The starting design was a 126-residue nanobody (VHH) that sat against a largely helical face of its target, a CdiI immunity protein domain-containing protein from Bradyrhizobium. All structures and binding effects described here came from computation, not measurement.

Target sequence: MTEPVRPIIHEVEAAARALFKAGQFRHWWPEFTKTYDELASTDPIGKSEFDGIVEQVLIAASEARSNRKV

Starting design: EVQLVESGGGVVQPGGSLRLSCAASGFTSSLGGMYWYRQAAGIERELIASIFSSDRTKYVDSVKGRFTISRDNSENTMYLQMNSLRAEDTGLYYCARGELFVRLKRPPGSDDYLYWGQGTLVTVSS

Folding the sequences together gives this model.
Amino acid sequence: MTEPVRPIIHEVEAAARALFKAGQFRHWWPEFTKTYDELASTDPIGKSEFDGIVEQVLIAASEARSNRKV
Amino acid sequence: EVQLVESGGGVVQPGGSLRLSCAASGFTSSLGGMYWYRQAAGIERELIASIFSSDRTKYVDSVKGRFTISRDNSENTMYLQMNSLRAEDTGLYYCARGELFVRLKRPPGSDDYLYWGQGTLVTVSS
């Protein structure tokens, strides 16, 4: 029985940086913060919420890998 | 319809404990952050505890080690366990929750994107 692997912080940050960049480029939100790396200082609660969402996406991907054909 | 309902407030002596609950319904996603705020008479509401969809938590310094935020398996109910209560913890306690990604659409530090409950009163007095 394989449990989903919780991603490590470096994986969450890499994925979050990519998603944040895509969202900025696509104008999903106004540019209050220019980069993901600035988010920790400009909106630390927003960073935590954003990272949590990304972590759940990564867990779902891990679950999909675990449920592949034997 | 989105709805948040707090419960568990009451009168307790200093050093005592209370457990607050927040039941949520009508949200389209459980991936937003969930929060506890408190408001003492004559001052603005203060964010005191946060839990994120990762189950990571954050606390304001004045409650660290005394308060614990958590949520149930369904993620429709969150809790605030308050231990070692002090007179300065007296106030109206609100739960709050936002929809997915809405926080990034608001200026940093905004809270006008949140849904709020009606609040539950906690009184710490001898």

Residues are numbered sequentially along each chain, not by an antibody scheme. The binder's CDR1 and CDR2 lay along the target helix that carries I45, E49 and Q56, with framework residues Y35 and L47 resting on target I45. CDR3 placed L100, F101 and L104 on a hydrophobic patch formed by target W29, F50 and I53, and set P107 and P108 against target F32. Salt bridges joined binder R56 to target E55 and binder R103 to target D43. Each step made substitutions in the working design, meaning the best one so far, and was judged against it.

Variant G33→A/D55→Y had a higher predicted target affinity than the starting design. In CDR1, G33 had made a backbone hydrogen bond to target E49, and alanine packed against that residue instead. In CDR2, D55 had lacked a steady partner, while tyrosine grazed target R6 and Q56. Binder L47 and F52 lost contact with target I45. The added nonpolar surface may have improved the fit, though neither substitution was tested alone. Both were carried forward.

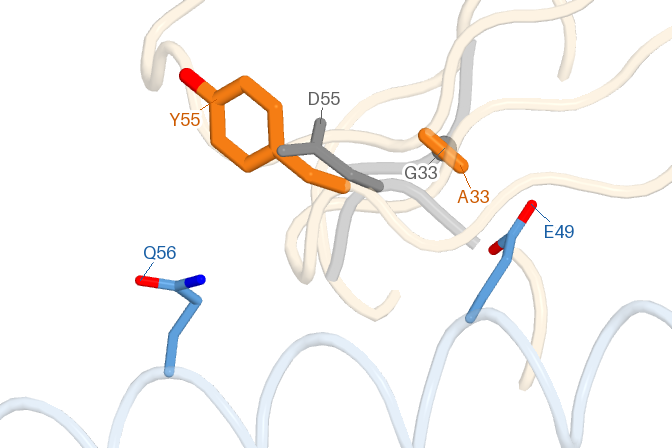
G33→A/D55→Y is shown with target E49 and Q56, with old side chains in gray, new ones in orange and target residues in blue. Here and below, any dashes link polar atoms that lie close in one sampled model; a bond that most other predictions lack is treated as absent in the text.

The predicted effect of S53→Y on binding was strongly detrimental. This CDR2 serine had hydrogen-bonded to the backbone of target G52 and I53 and made a backbone hydrogen bond to target Q56. With tyrosine, the binder could not be placed reliably. A glycine lets a partner approach a helix closely, so there was probably too little room for a ring.

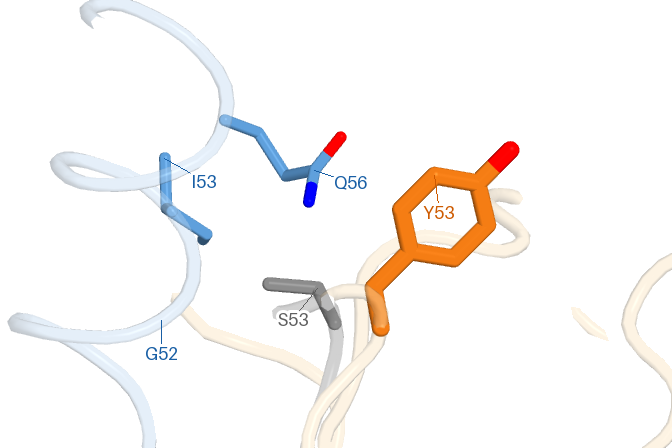
S53→Y is shown with target G52, I53 and Q56.

With R103→L, the binder was expected to bind far less tightly. The CDR3 arginine had stretched across target I45, G46 and E49 and formed a salt bridge with target D43. The variant gave no dependable model of the complex. Leucine offers nonpolar surface but has neither the reach nor the charge of arginine, which likely mattered between two acidic residues.

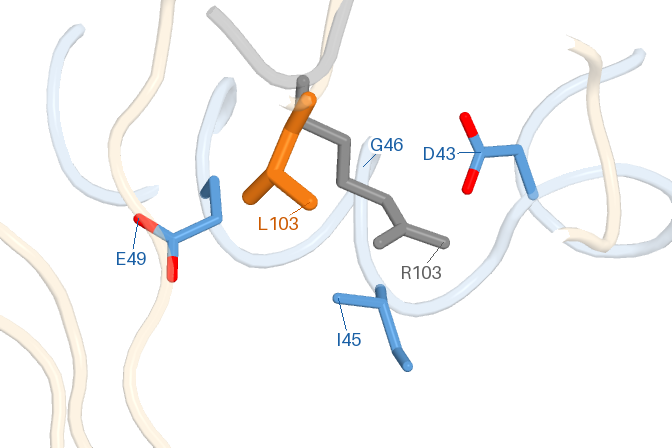
R103→L is shown with target D43, I45, G46 and E49.

The R56→S/P107→N variant was predicted to leave the binder much less able to bind the target. R56 in CDR2 had paired with target E55 while lying against the similarly charged target R6, and P107 in CDR3 had rested on target F32. The new binding geometry was uncertain. Losing either the salt bridge or the contact between proline and an aromatic ring could have been responsible.

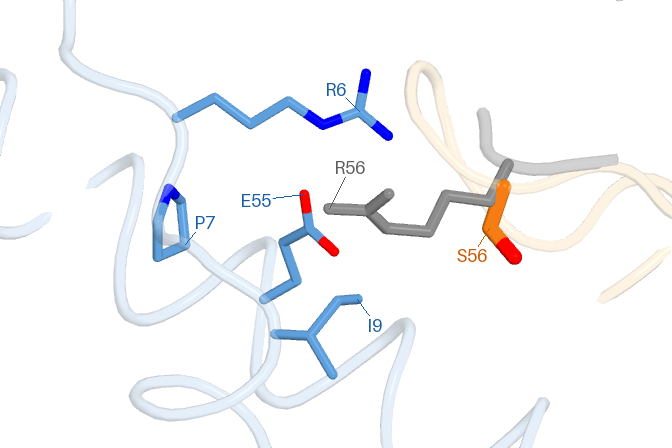
R56→S is shown with target R6, P7, I9 and E55, with the variant laid onto the earlier design's pose.

Variant F52→S/G109→I had a far lower computed affinity than the working design. F52 in CDR2 had covered target S48 and E49, whereas G109 in CDR3 had only brushed target D43. No trustworthy arrangement emerged for the variant. Serine removed a broad packing surface and isoleucine added bulk to a flexible loop position, but their costs could not be separated.

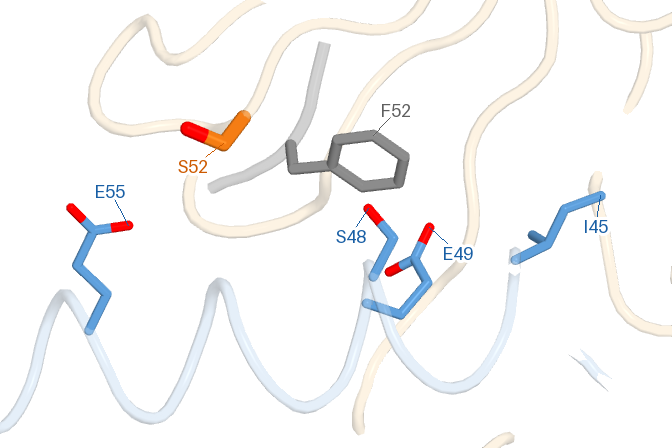
F52→S is shown with target I45, S48, E49 and E55.

The modelled effect of P107→Q/Y113→H on binding was severely detrimental. Both positions lay in CDR3, where P107 had contacted target F32 and Y113 had both leaned on and hydrogen-bonded to target E49. The variant's contacts could not be assigned with confidence. Histidine may have been too short to replace the tyrosine hydroxyl, and glutamine may have loosened a loop that proline had restrained.

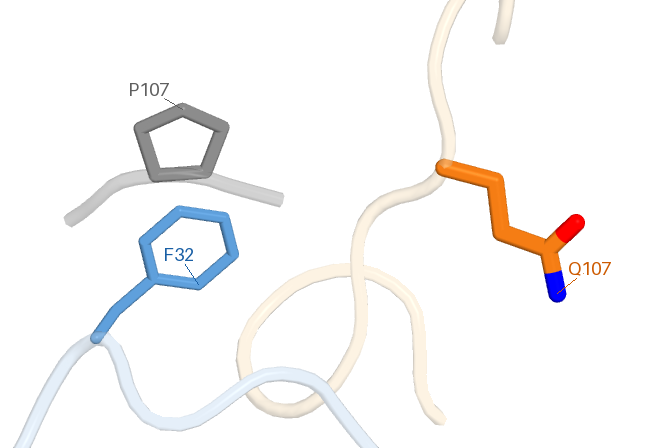
P107→Q is shown with target F32, with the variant superposed on the earlier design's pose.

With F101→Y, the binder was expected to bind less tightly. The CDR3 phenylalanine had sat against target F50 and I53, but tyrosine held no consistent contact, although binder L104 gained one with target G46. The two side chains differ only by a hydroxyl, which suggested that this hydrophobic patch accommodated a polar group poorly.

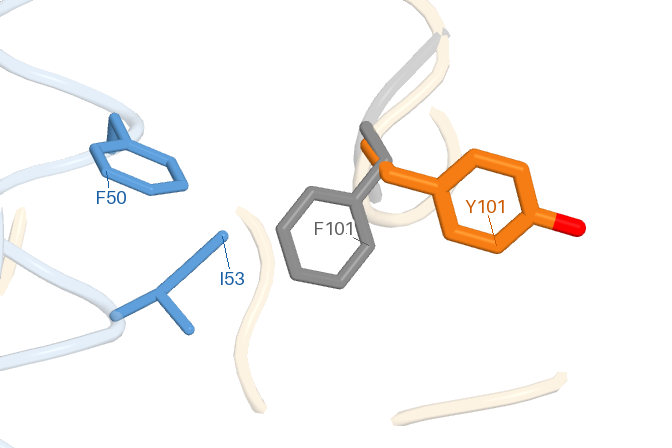
F101→Y is shown with target F50 and I53.

The R103→Q variant was predicted to leave the binder less able to bind the target. Glutamine could not reproduce the arginine's salt bridge to target D43, and the model was too uncertain to show whether packing along target I45, G46 and E49 survived. The setback was smaller than with leucine, perhaps because a polar amide suited these acidic surroundings better.

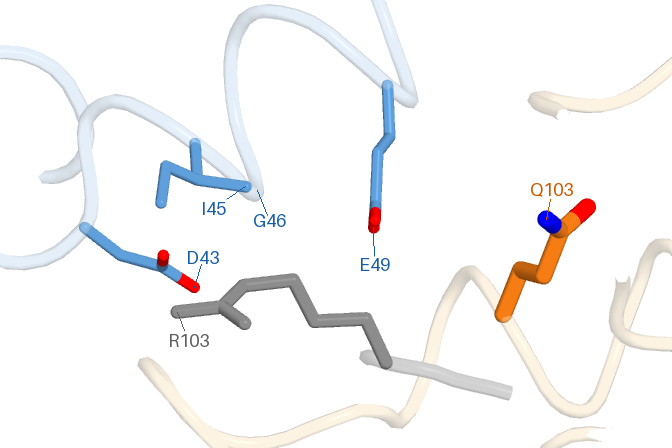
R103→Q is shown with target D43, I45, G46 and E49.

Variant R56→K had a lower predicted affinity than the working design. Arginine had bridged to target E55 and packed against target R6, while lysine engaged neither steadily. Binder F52 regained its contact with target I45. Positive charge alone therefore seemed insufficient at this CDR2 position, where the longer reach and flat guanidinium group of arginine may have counted.

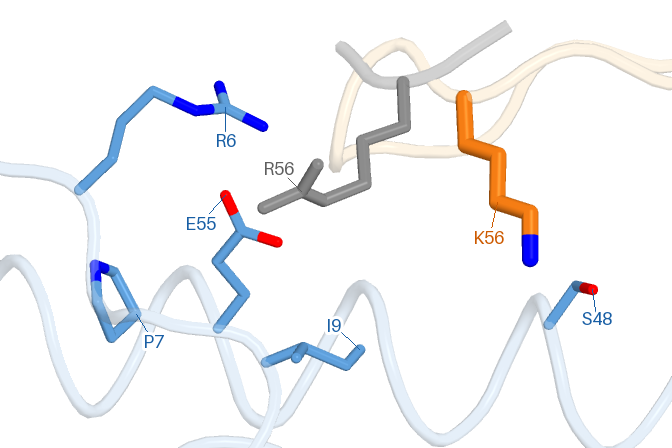
R56→K is shown with target R6, P7, I9, S48 and E55.

The computed effect of R103→L/G109→K on binding was strongly detrimental. R103 had paired with target D43, which G109 had only skimmed, and the variant could not be positioned with any certainty. R103→L had already caused a large drop by itself, and a new positive charge elsewhere in CDR3 apparently did not make up for it.

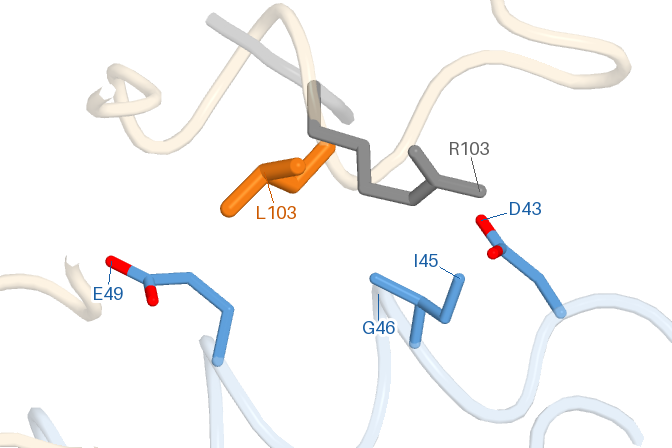
R103→L from the paired substitution is shown with target D43, I45, G46 and E49.

With P108→A, the binder was expected to bind more tightly. The CDR3 proline had packed against target F32 and D43, whereas alanine made only glancing contact with target T42 and D43, and binder R103 lost its contact with target G46. These contacts did not explain the gain, although removing a proline may have relaxed the loop. The substitution joined the working design.

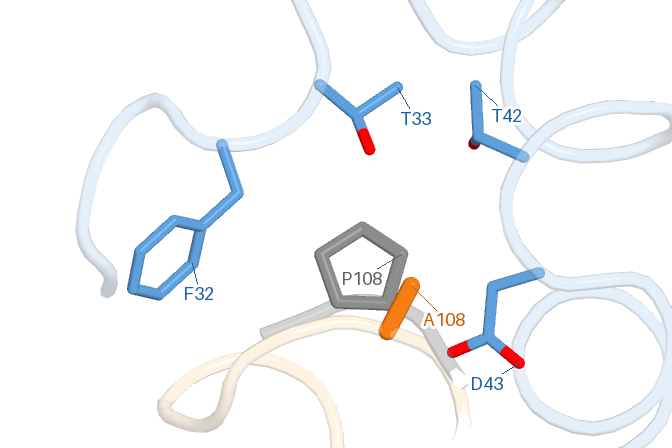
P108→A is shown with target F32, T33, T42 and D43.

The V102→G variant was predicted to leave the binder better able to bind the target. Neither residue at this CDR3 position touched the target steadily, and the differences appeared elsewhere. In CDR1, L31 gained packing against target I53 and V57, and G32 gained a backbone hydrogen bond to target Q56, while S54 in CDR2 lost its hydrogen bonds to that glutamine. The benefit was presumably indirect, with glycine letting the loops settle differently. It was carried forward.

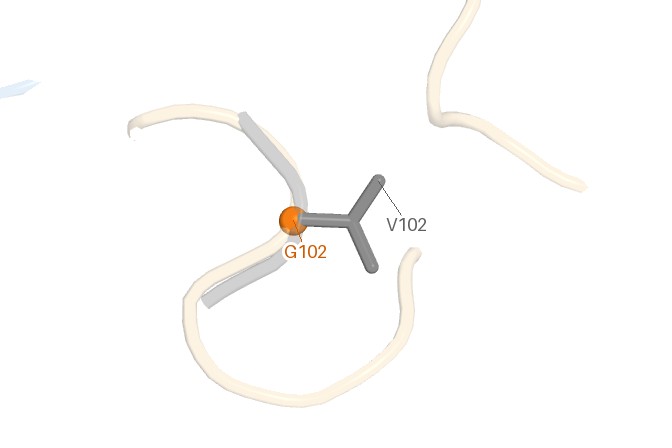
V102→G is shown with no target residue close enough to be drawn.

Variant S53→Y, now made in the updated working design, had a far lower predicted affinity. Serine had nestled against target G52 and E55 and hydrogen-bonded to the latter, while tyrosine lay on target Q56 instead. Binder L31 lost target Q56 and V57, and binder G32 lost its bond to target Q56. New contacts from binder Y35 and S54 did not compensate. The ring appeared to displace CDR1, again pointing to a site with little spare room.

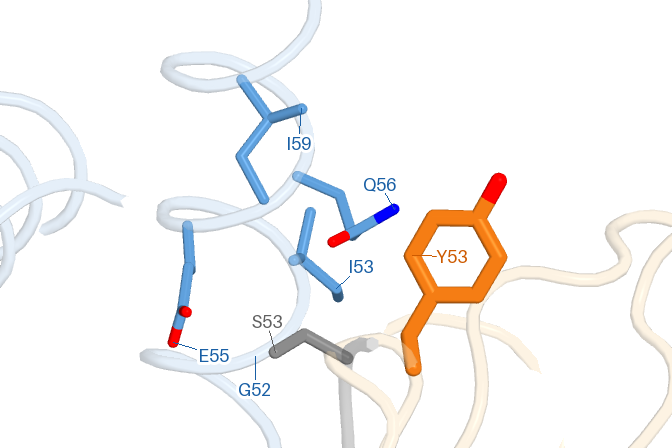
S53→Y is shown with target G52, I53, E55, Q56 and I59.

The predicted effect of Y55→G/R106→S on binding was highly detrimental. Y55 in CDR2 had by now packed against target R6 and I59, with a backbone hydrogen bond to the former, and glycine kept none of this. In CDR3, R106 had grazed target F32, and serine grazed target P30. The binder shifted, gaining contacts with target I45 and G52 but losing CDR1 interactions with target E49, Q56 and V57. Loss of the tyrosine seemed the likelier cause, though this step did not isolate it.

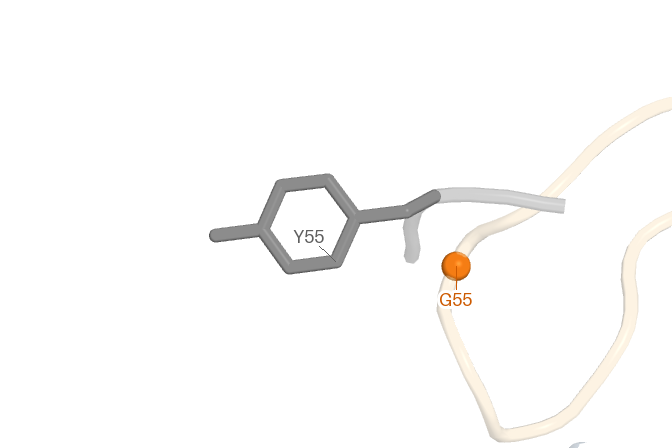
Y55→G is shown with the old binder laid onto the new pose and no target residue near enough to be drawn.

With K58→R, the binder was expected to bind about as tightly as before. The CDR2 lysine had no regular partner, and arginine added a hydrogen bond to target S48. Such a bond often gains little because it replaces bonds to water, which may have been the case here. The working design kept lysine.

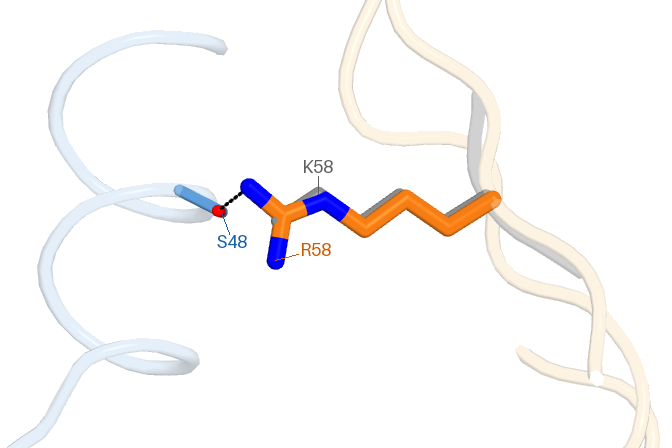
K58→R is shown with target S48.

The R103→F variant was predicted to leave the binder far less able to bind the target. Arginine had contacted target D43, I45 and E49, whereas phenylalanine settled on target G46, E49 and F50. The salt bridge disappeared, as did the contact between binder K105 and target W29. Together with leucine and glutamine, this suggested that a neutral side chain could not replace the charge pair, even when it found packing of its own.

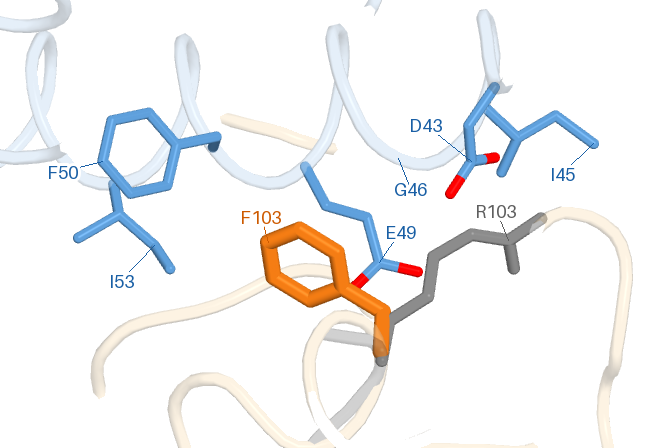
R103→F is shown with target D43, I45, G46, E49, F50 and I53.

The best design of the series carried G33→A/D55→Y/V102→G/P108→A. It was predicted to bind far better than the starting design, and its interface was modelled with moderate confidence.

Final design: EVQLVESGGGVVQPGGSLRLSCAASGFTSSLGAMYWYRQAAGIERELIASIFSSYRTKYVDSVKGRFTISRDNSENTMYLQMNSLRAEDTGLYYCARGELFGRLKRPAGSDDYLYWGQGTLVTVSS

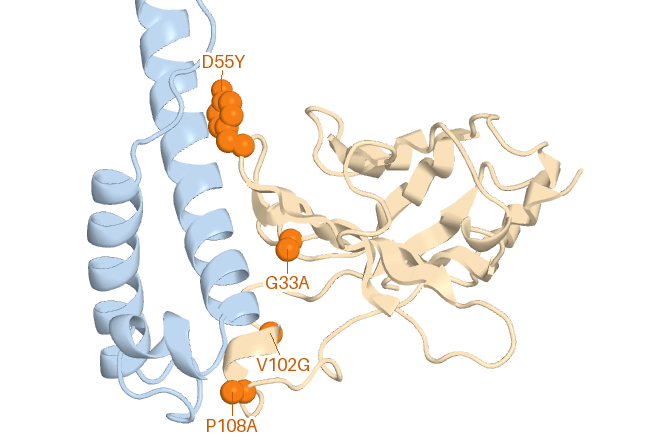
The final complex is shown with the target in pale blue, the binder in pale orange and the side chains that differ from the start as orange spheres.

Against this target, the predictions favored hydrophobic CDR3 packing supported by two arginine salt bridges. Binder L100, F101 and L104 covered the patch around target W29, F50 and I53, with phenylalanine preferred to tyrosine at 101. Binder R103 paired with target D43 and outperformed every neutral replacement tried, and binder R56 paired with target E55 where lysine did not. Binder position 53 favored a small hydrogen-bonding side chain beside target G52.

The predictions also favored alanine at binder position 108 and glycine at 102, possibly for their effects on loop shape, and the combination of A33 and Y55, which met target E49 and target R6 and I59, respectively. Binder F52 and Y113 near target E49, and binder P107 on target F32, looked worth keeping, although they were changed only in paired substitutions. The clearest things to avoid in the binder were a bulky ring at 53, an added hydroxyl at 101 and the loss of arginine at 56 or 103.